A minibinder for the strand edge of a single-stranded DNA-binding protein

An exposed β-strand offers backbone hydrogen bonds to almost any other strand, so a specific partner must also suit the side chains around it. At this site on the single-stranded DNA-binding protein of Bifidobacterium, that means accommodating leucines and isoleucines interspersed with charged groups and bordered by loops. All structures and outcomes here are computed rather than measured, with a model's score for the interface standing in for binding.

Target sequence: MTDSIQRLILIEGRLARAPEIDDATGTARLTIGVRTADGIETIICTARGASHLDNLARHHAQRRTPIMVRGHVGDGDEIHVETIALDLSHDPDEATP

Starting binder, 63 residues: SSYSPFRAIIEQKKDGTVTFSIRYRTEDGKIKRIYKTINADWDISSFSPEELREIVREIIKEQ

This is the structural model for those sequences.
């Protein structure tokens, strides 16, 4: 029904493979995998823009990297990424008081 | 573990409700779906991704 004001999608998982970068279009294809009893289910998202590509590179995003994506569903059920979070369970350099 | 993959579609509707359509994987690998409607005066775009994640995880936990 068309009564929605806003429609967001939130995905949390691990990358099934390294982001597939297309430098010509400034895009990254993200494949977020979920292992099931019947095999591997994947969710494919597209992130556009230099800031997303830099974020993926700075965090060395690769196969098995934990990832959370907030985005929206476009035409043809494409998922367009708005926000990527990559440091979900890391506990580095905690300062001890 | 403290990590559980999910996909959630979150819709804020004109009638003042927010609906959650959540697809997640249980520990035994099965895919389950939850549909939940909350009467809330929320602006879902004002939540951070982390805040939305915690709401989704609480809904999953209630199952």
């Amino acid at each position: 029904m068309t009564d929605s004001i806003q429609r967001l999608i939130l995905i949390e998982g691990r990358l099934a493979r390294a982001p597939e970068i297309d430098d010509a279009t400034g895009t990254a294809r993200l494949t977020i995998g979920v292992r099931t009893a019947d095999g591997i289910e994947t969710i494919i998202c597209t992130a556009r823009g230099a800031s997303h590509l830099d974020n993926l590179a700075r965090h060395h995003a690769q196969r098995r990297t934990p990832i959370m994506v907030r985005g929206h569903v476009g035409d043809g059920d494409e998922i367009h990424v708005e926000t990527i979070a990559l440091d979900l369970s890391h506990d580095p350099d905690e300062a001890t008081p | 573990s403290s990590y559980s993959p999910f996909r959630a579609i979150i819709e804020q509707k004109k009638d003042g409700t927010v609906t959650f359509s959540i697809r997640y994987r249980t520990e035994d690998g099965k895919i389950k779906r939850i549909y939940k409607t909350i009467n809330a005066d929320w602006d879902i775009s004002s939540f951070s991704p982390e805040e939305l994640r915690e709401i989704v995880r609480e809904i999953i936990k209630e199952q």

The binder's first strand pairs with the target backbone from Asp3 to Glu12. Its helix lies against target Glu12, Met68, Arg70 and Thr83. Each step alters the running best, and its changes are carried forward only if the result is superior.

The first step, F47Y, leaves the score about level. Binder loop residue 47 hydrogen-bonds to target Arg70 through its backbone with either ring in place, and the added hydroxyl finds no target partner. Phe47 stays.

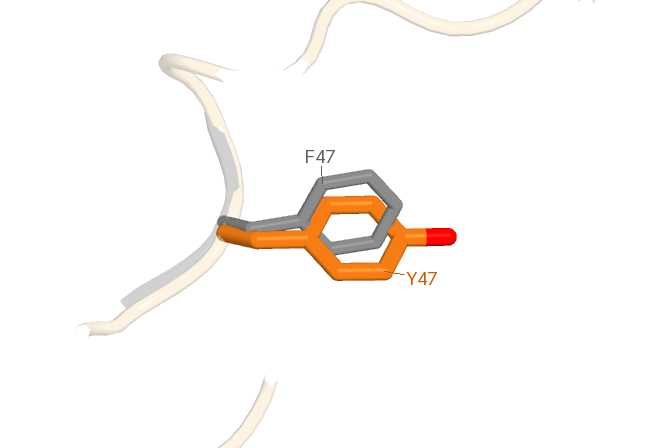
F47Y is shown with the old side chain gray and the new one orange; target residues, blue in close-ups, are too distant to appear here. The close-ups each come from a single predicted structure, whose polar contacts are dashed; the text goes by what most predictions agree on, which may be fewer bonds.

K13V is far inferior by the score. Binder Lys13, in the first strand, only grazes target Asp3, Ser4 and Ile5, yet with valine the binder cannot be placed reliably. Such light contacts do not explain so large a loss.

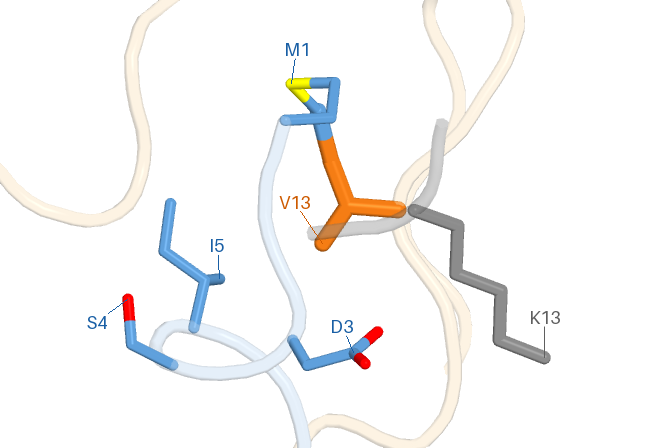
K13V is shown with target Met1, Asp3, Ser4 and Ile5.

With E11Y, the design is inferior to the running best. Binder Glu11 lies against target Arg7, and the tyrosine variant has no dependable docked structure. An acidic side chain may suit that positive neighbor better than a bulky, neutral ring.

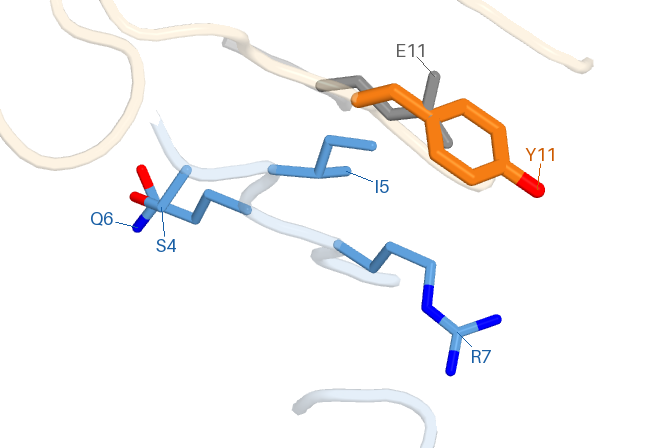
E11Y is shown with target Ser4, Ile5, Gln6 and Arg7.

K14P also proves inferior. Binder Lys14, in the loop after the first strand, pairs its backbone with target Asp3 and rests against Asp3 and Ile5. With proline the complex becomes uncertain, perhaps because proline lacks an amide hydrogen and restricts the backbone where the pairing ends.

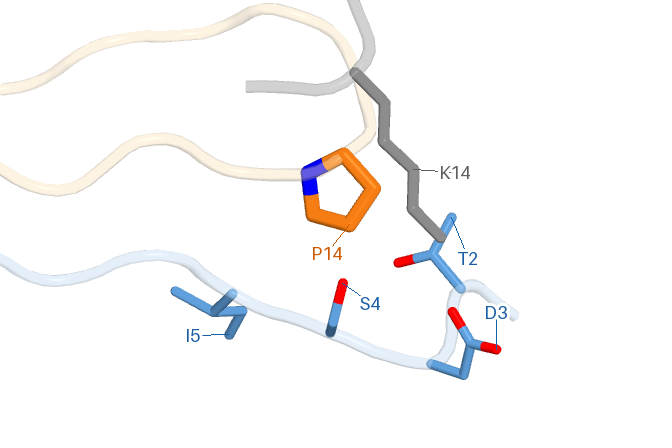
K14P is shown with target Thr2, Asp3, Ser4 and Ile5.

L52I scores on a par with the running best. This binder helix residue trades contact with target Arg70 for Leu10, while binder Asp43 loses its hydrogen bond to target Gln6. The gain and losses may offset one another, and Leu52 remains.

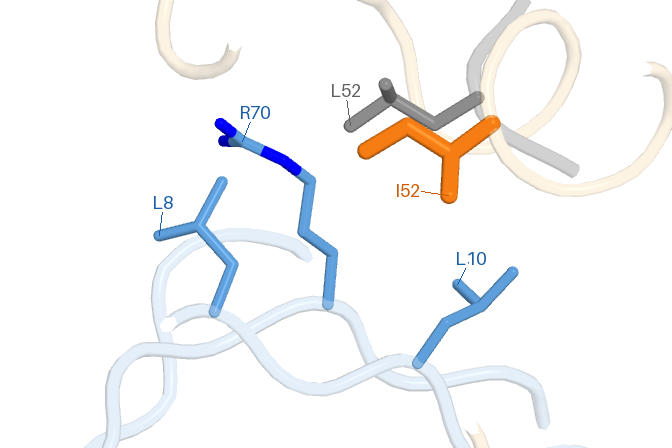
L52I is shown with target Leu8, Leu10 and Arg70.

The combination E11K+F47R+R53D is far inferior by the score. Beforehand, binder Glu11 touches target Arg7, the Phe47 backbone bonds to target Arg70, and Arg53 forms a salt bridge with target Glu12. Afterward, no reliable arrangement emerges. Each change puts a charge near a like charge, so repulsion is plausible, but the blame cannot be apportioned.

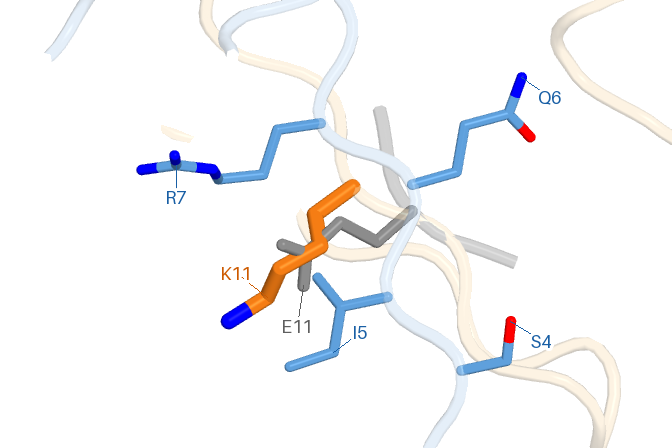
E11K is shown with target Ser4, Ile5, Gln6 and Arg7.

I10S+Q12R+F47Y likewise gives a far inferior design, whose position on the target is unresolved. Binder Ile10 originally pairs its backbone with target Leu8, and Gln12 with target Ile5 and Gln6, also bonding to the latter through a side chain. Since F47Y alone is neutral, suspicion falls on the strand changes, singly or together.

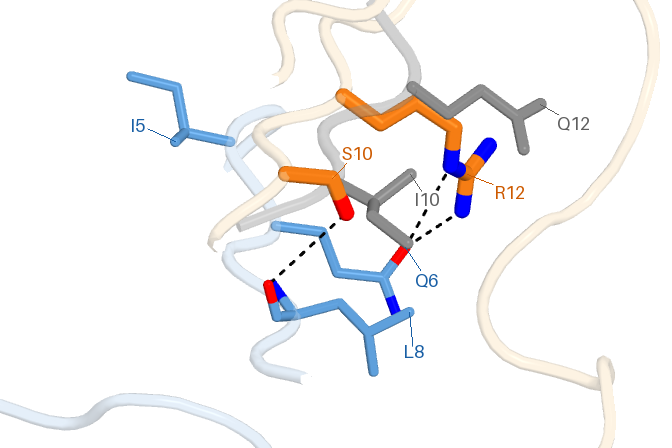
Q12R and I10S are shown with target Ile5, Gln6 and Leu8.

I9T makes little difference to the score. Threonine keeps this strand position against target Arg7 but no longer reaches target Ile9, which also loses contact with the binder's own Arg7. That packing appears dispensable, though the binder retains its isoleucine.

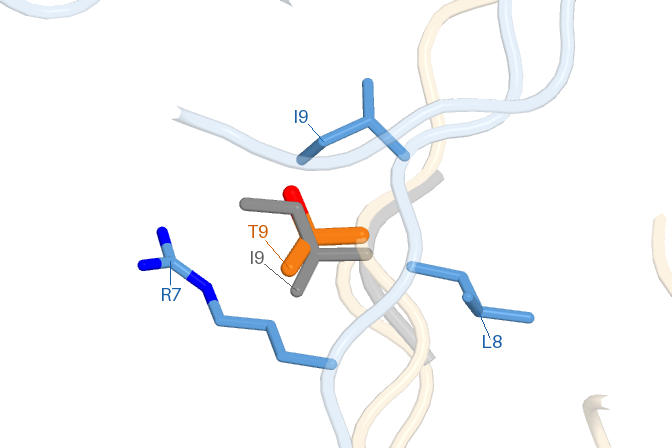
I9T is shown with target Arg7, Leu8 and Ile9.

R53K is superior by the score and becomes the running best. Like the arginine before it, binder Lys53 reaches from the helix to form a salt bridge with target Glu12 and lean on Met68. Binder Arg57 meanwhile loses its own bridge to that glutamate. The smaller cationic group may fit more easily, but the contacts offer no clear reason for the gain.

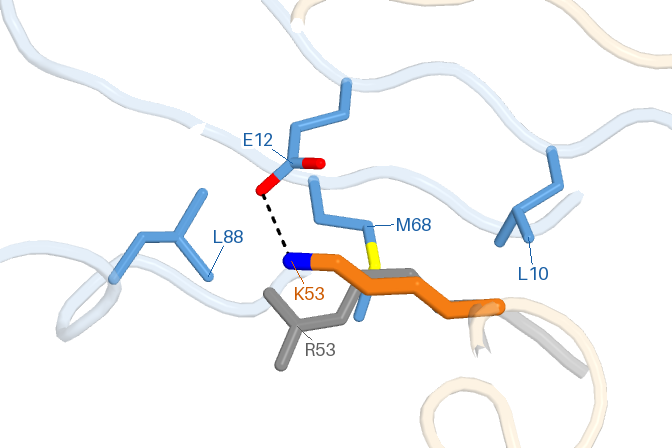
R53K is shown with target Leu10, Glu12, Met68 and Leu88.

F6Q yields a superior design and is carried forward. Binder Phe6 lies against target Leu10 and Glu12. Glutamine preserves the backbone pairing with Glu12, but instead meets target Val34 and hydrogen-bonds to the backbone of Arg35. Its amide can satisfy a polar group as a phenyl ring cannot, which may outweigh the lost packing.

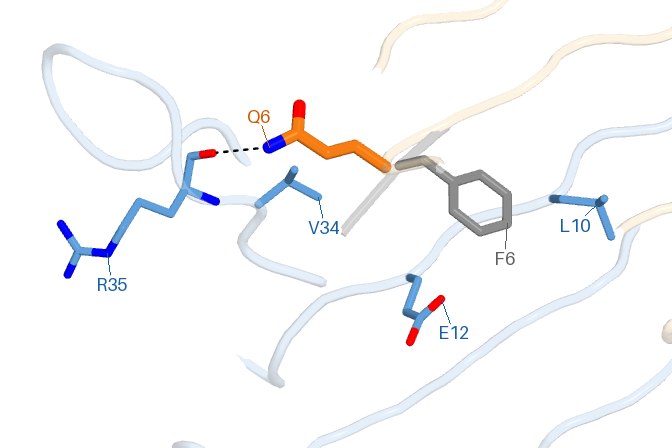
F6Q is shown with target Leu10, Glu12, Val34 and Arg35.

Next, S4F+P5F+I31D is superior by the score, and all three changes are kept. In the running best, binder Ser4 and Pro5 only brush target Glu12. Now Phe4 rests on target Arg35 and Ala95, while Phe5 covers target Leu10 and Glu12, the surface that Phe6 vacated, and makes a backbone hydrogen bond to Glu94 in the target's tail.

In the binder's third strand, Asp31 keeps the isoleucine's contact with target Thr36 and adds packing and a hydrogen bond at Ala37. Binder Tyr3 also pairs with the backbone of target Ala95. Broader coverage probably helps, although this step credits no single change.

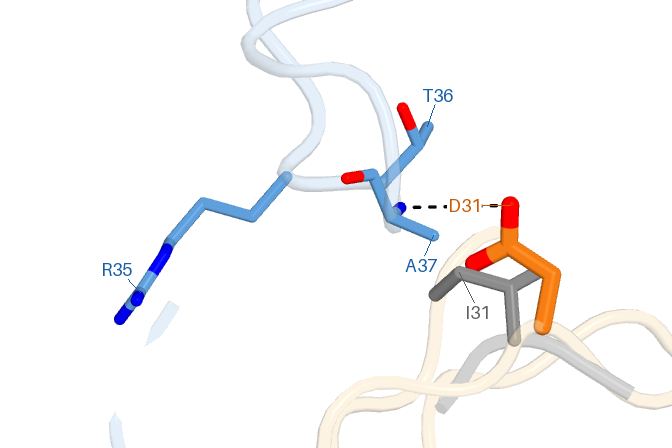
I31D is shown with target Arg35, Thr36 and Ala37.

S2G+Q6S+R25K comes out about even and is not adopted. Binder residue 2 scarcely meets the target's tail in either form. Ser6 loses the bond to the target Arg35 backbone, whereas Lys25 gains one to the target Thr36 backbone, possibly in compensation. Binder Tyr3 also shifts its pairing from target Ala95 to Thr96.

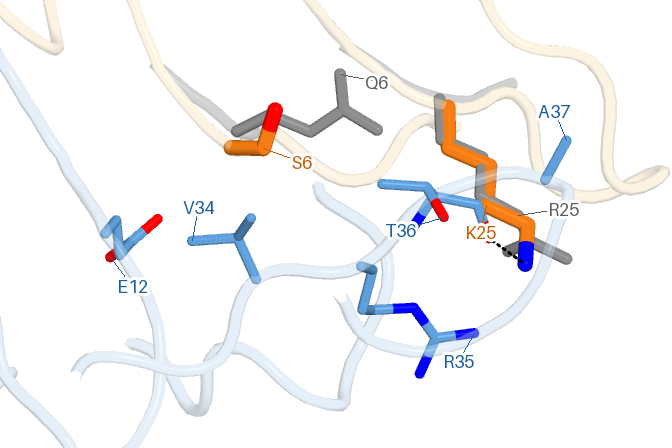
Q6S and R25K are shown with target Glu12, Val34, Arg35, Thr36 and Ala37.

By the score, F5H is far inferior. Where binder Phe5 covers target Leu10 and Glu12 and bonds to Glu94, histidine merely skims Glu12. Neighboring Tyr3 and Phe4 also lose contacts with the target's tail. The smaller, more polar ring seems a poor cover for leucine, suggesting that Phe5 anchors this end of the binder.

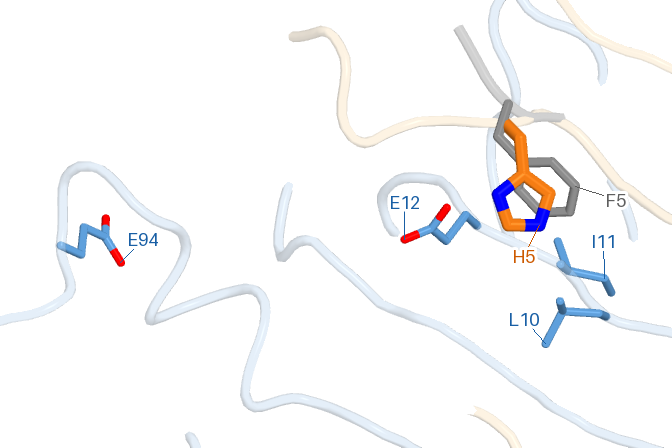
F5H is shown with target Leu10, Ile11, Glu12 and Glu94.

I44V is neither superior nor inferior to any clear degree. Both side chains at this binder loop position sit against target Gln6 and Leu8, so the extra carbon seems to add little. Binder Pro49 loses contact with target Arg70 at no evident cost, and Ile44 stays.

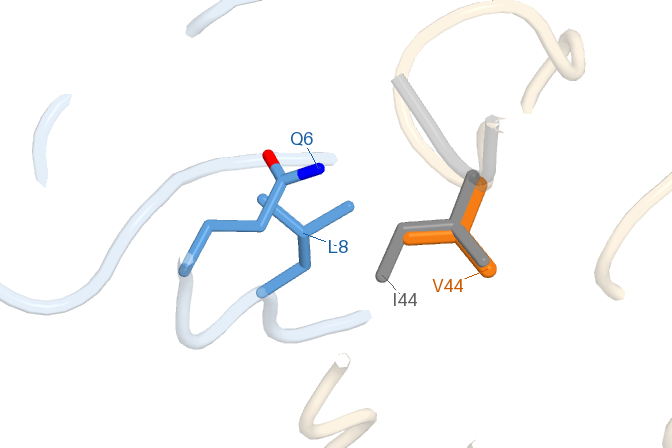
I44V is shown with target Gln6 and Leu8.

I10M is superior and joins the running best. Binder Ile10 contributes only backbone pairing with target Leu8; methionine keeps it and also lies along target Leu8, Ile9 and Leu10. A longer, flexible, nonpolar chain plausibly reaches surface that branched isoleucine misses. Binder Tyr3 moves to target Thr96 as well, but that shift also accompanied the neutral S2G+Q6S+R25K, making the new packing the likelier cause.

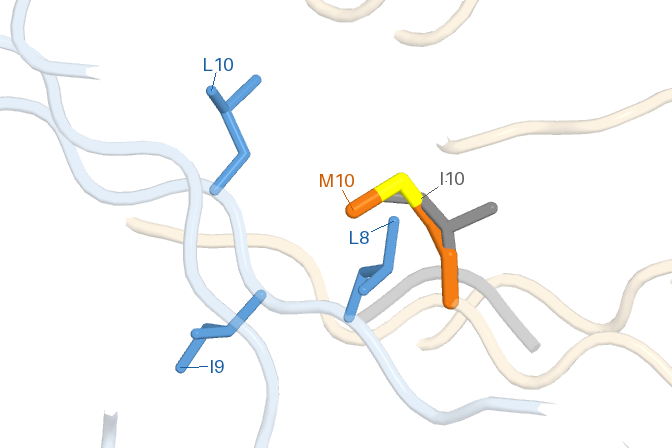
I10M is shown with target Leu8, Ile9 and Leu10.

After S46W, the score is essentially unchanged. Neither serine nor tryptophan at this binder loop position makes lasting contact with the target, so the large ring apparently has nothing to cover. Ser46 is retained.

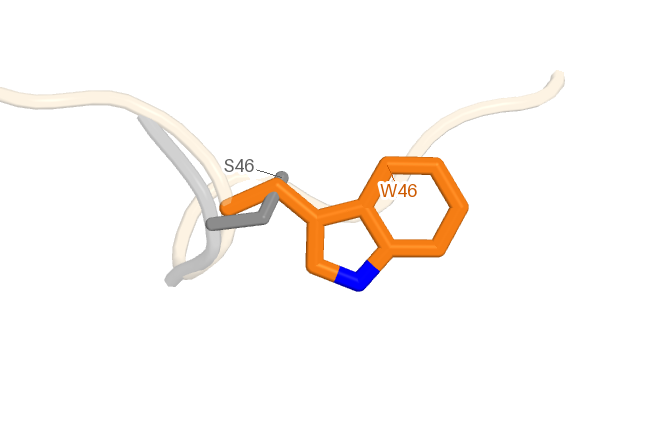
S46W is shown with no target residue near enough to draw.

R25I is inferior by the score. Both side chains touch target Thr36 from the binder's second strand, so the local contact does not explain the loss. Farther off, binder Tyr3 slips back from target Thr96 to Ala95, and Phe4 exchanges target Asp93 for Arg35. Since lysine was tolerated in combination, this position may prefer a long, polar-tipped chain.

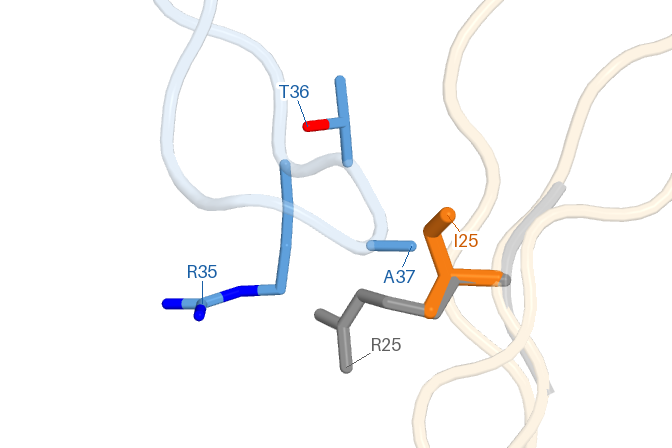
R25I is shown with target Arg35, Thr36 and Ala37.

The change R57F produces an inferior design. By this stage binder Arg57, in the helix, hydrogen-bonds to the backbone of target Pro97 at the chain's end. Phenylalanine instead rests on target Thr96. The ring cannot donate that bond, and its packing seems an inadequate substitute.

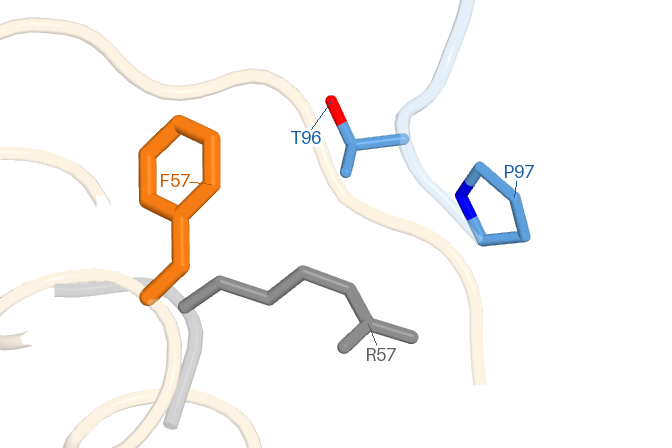
R57F is shown with target Thr96 and Pro97.

F47N roughly ties with the running best, which stands. Binder Asn47 keeps the backbone hydrogen bond to target Arg70, just as phenylalanine and tyrosine do. This fits a position that works mainly through its main chain.

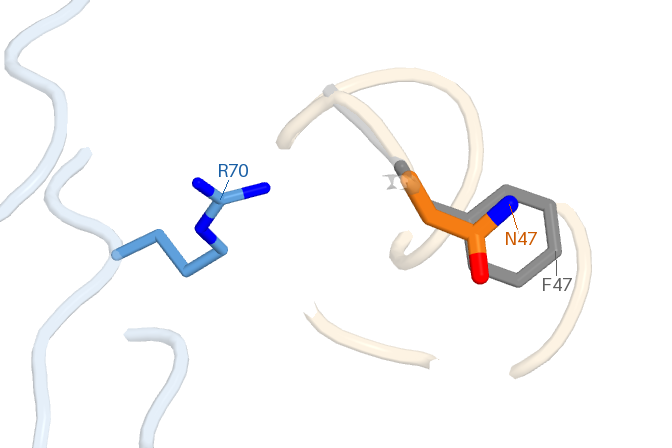
F47N is shown with target Arg70.

The best design overall carries S4F+P5F+F6Q+I10M+I31D+R53K. It is far superior to the start by the score, and its interface is predicted with confidence.

Final binder: SSYFFQRAIMEQKKDGTVTFSIRYRTEDGKDKRIYKTINADWDISSFSPEELKEIVREIIKEQ

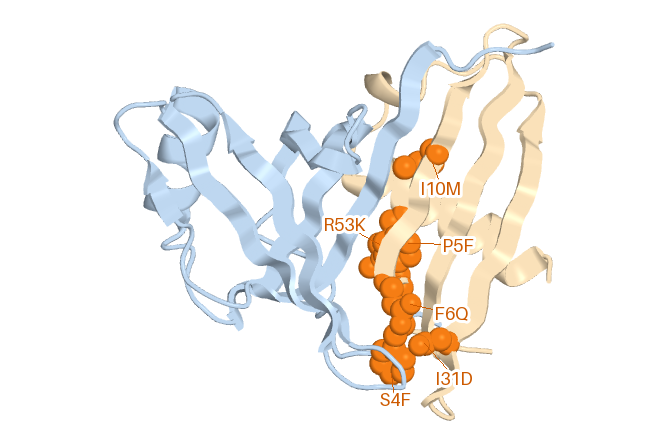
The final complex is shown with the target pale blue, the binder pale orange and the side chains that differ from the start as orange spheres.

The predictions favor a binder strand that pairs with the target from Asp3 to Glu12 and covers the nonpolar side chains along it. Binder position 5 wants a hydrophobic ring over target Leu10, and position 10 a flexible nonpolar chain along target Leu8 to Leu10. At position 6, glutamine is favored, reaching the backbone of target Arg35.

Around that strand, predicted binding is best with lysine at binder position 53 facing target Glu12, a hydrogen-bond donor at 57 near the target's tail, and a long basic residue at 25. Binder Phe4 and Asp31 extend the interface to the tail and to the target loop at Thr36 and Ala37, though their separate contributions are untested. Binder positions 9, 44, 46, 47 and 52 tolerate the single substitutions tried.

The predictions argue against histidine at binder position 5, isoleucine at 25 and phenylalanine at 57, and against tyrosine at 11, valine at 13 or proline at 14 near the end of the paired strand. Less certainly, since the evidence comes from combined changes, they also discourage replacing binder Gln12 or placing like charges opposite target Arg7, Glu12 and Arg70.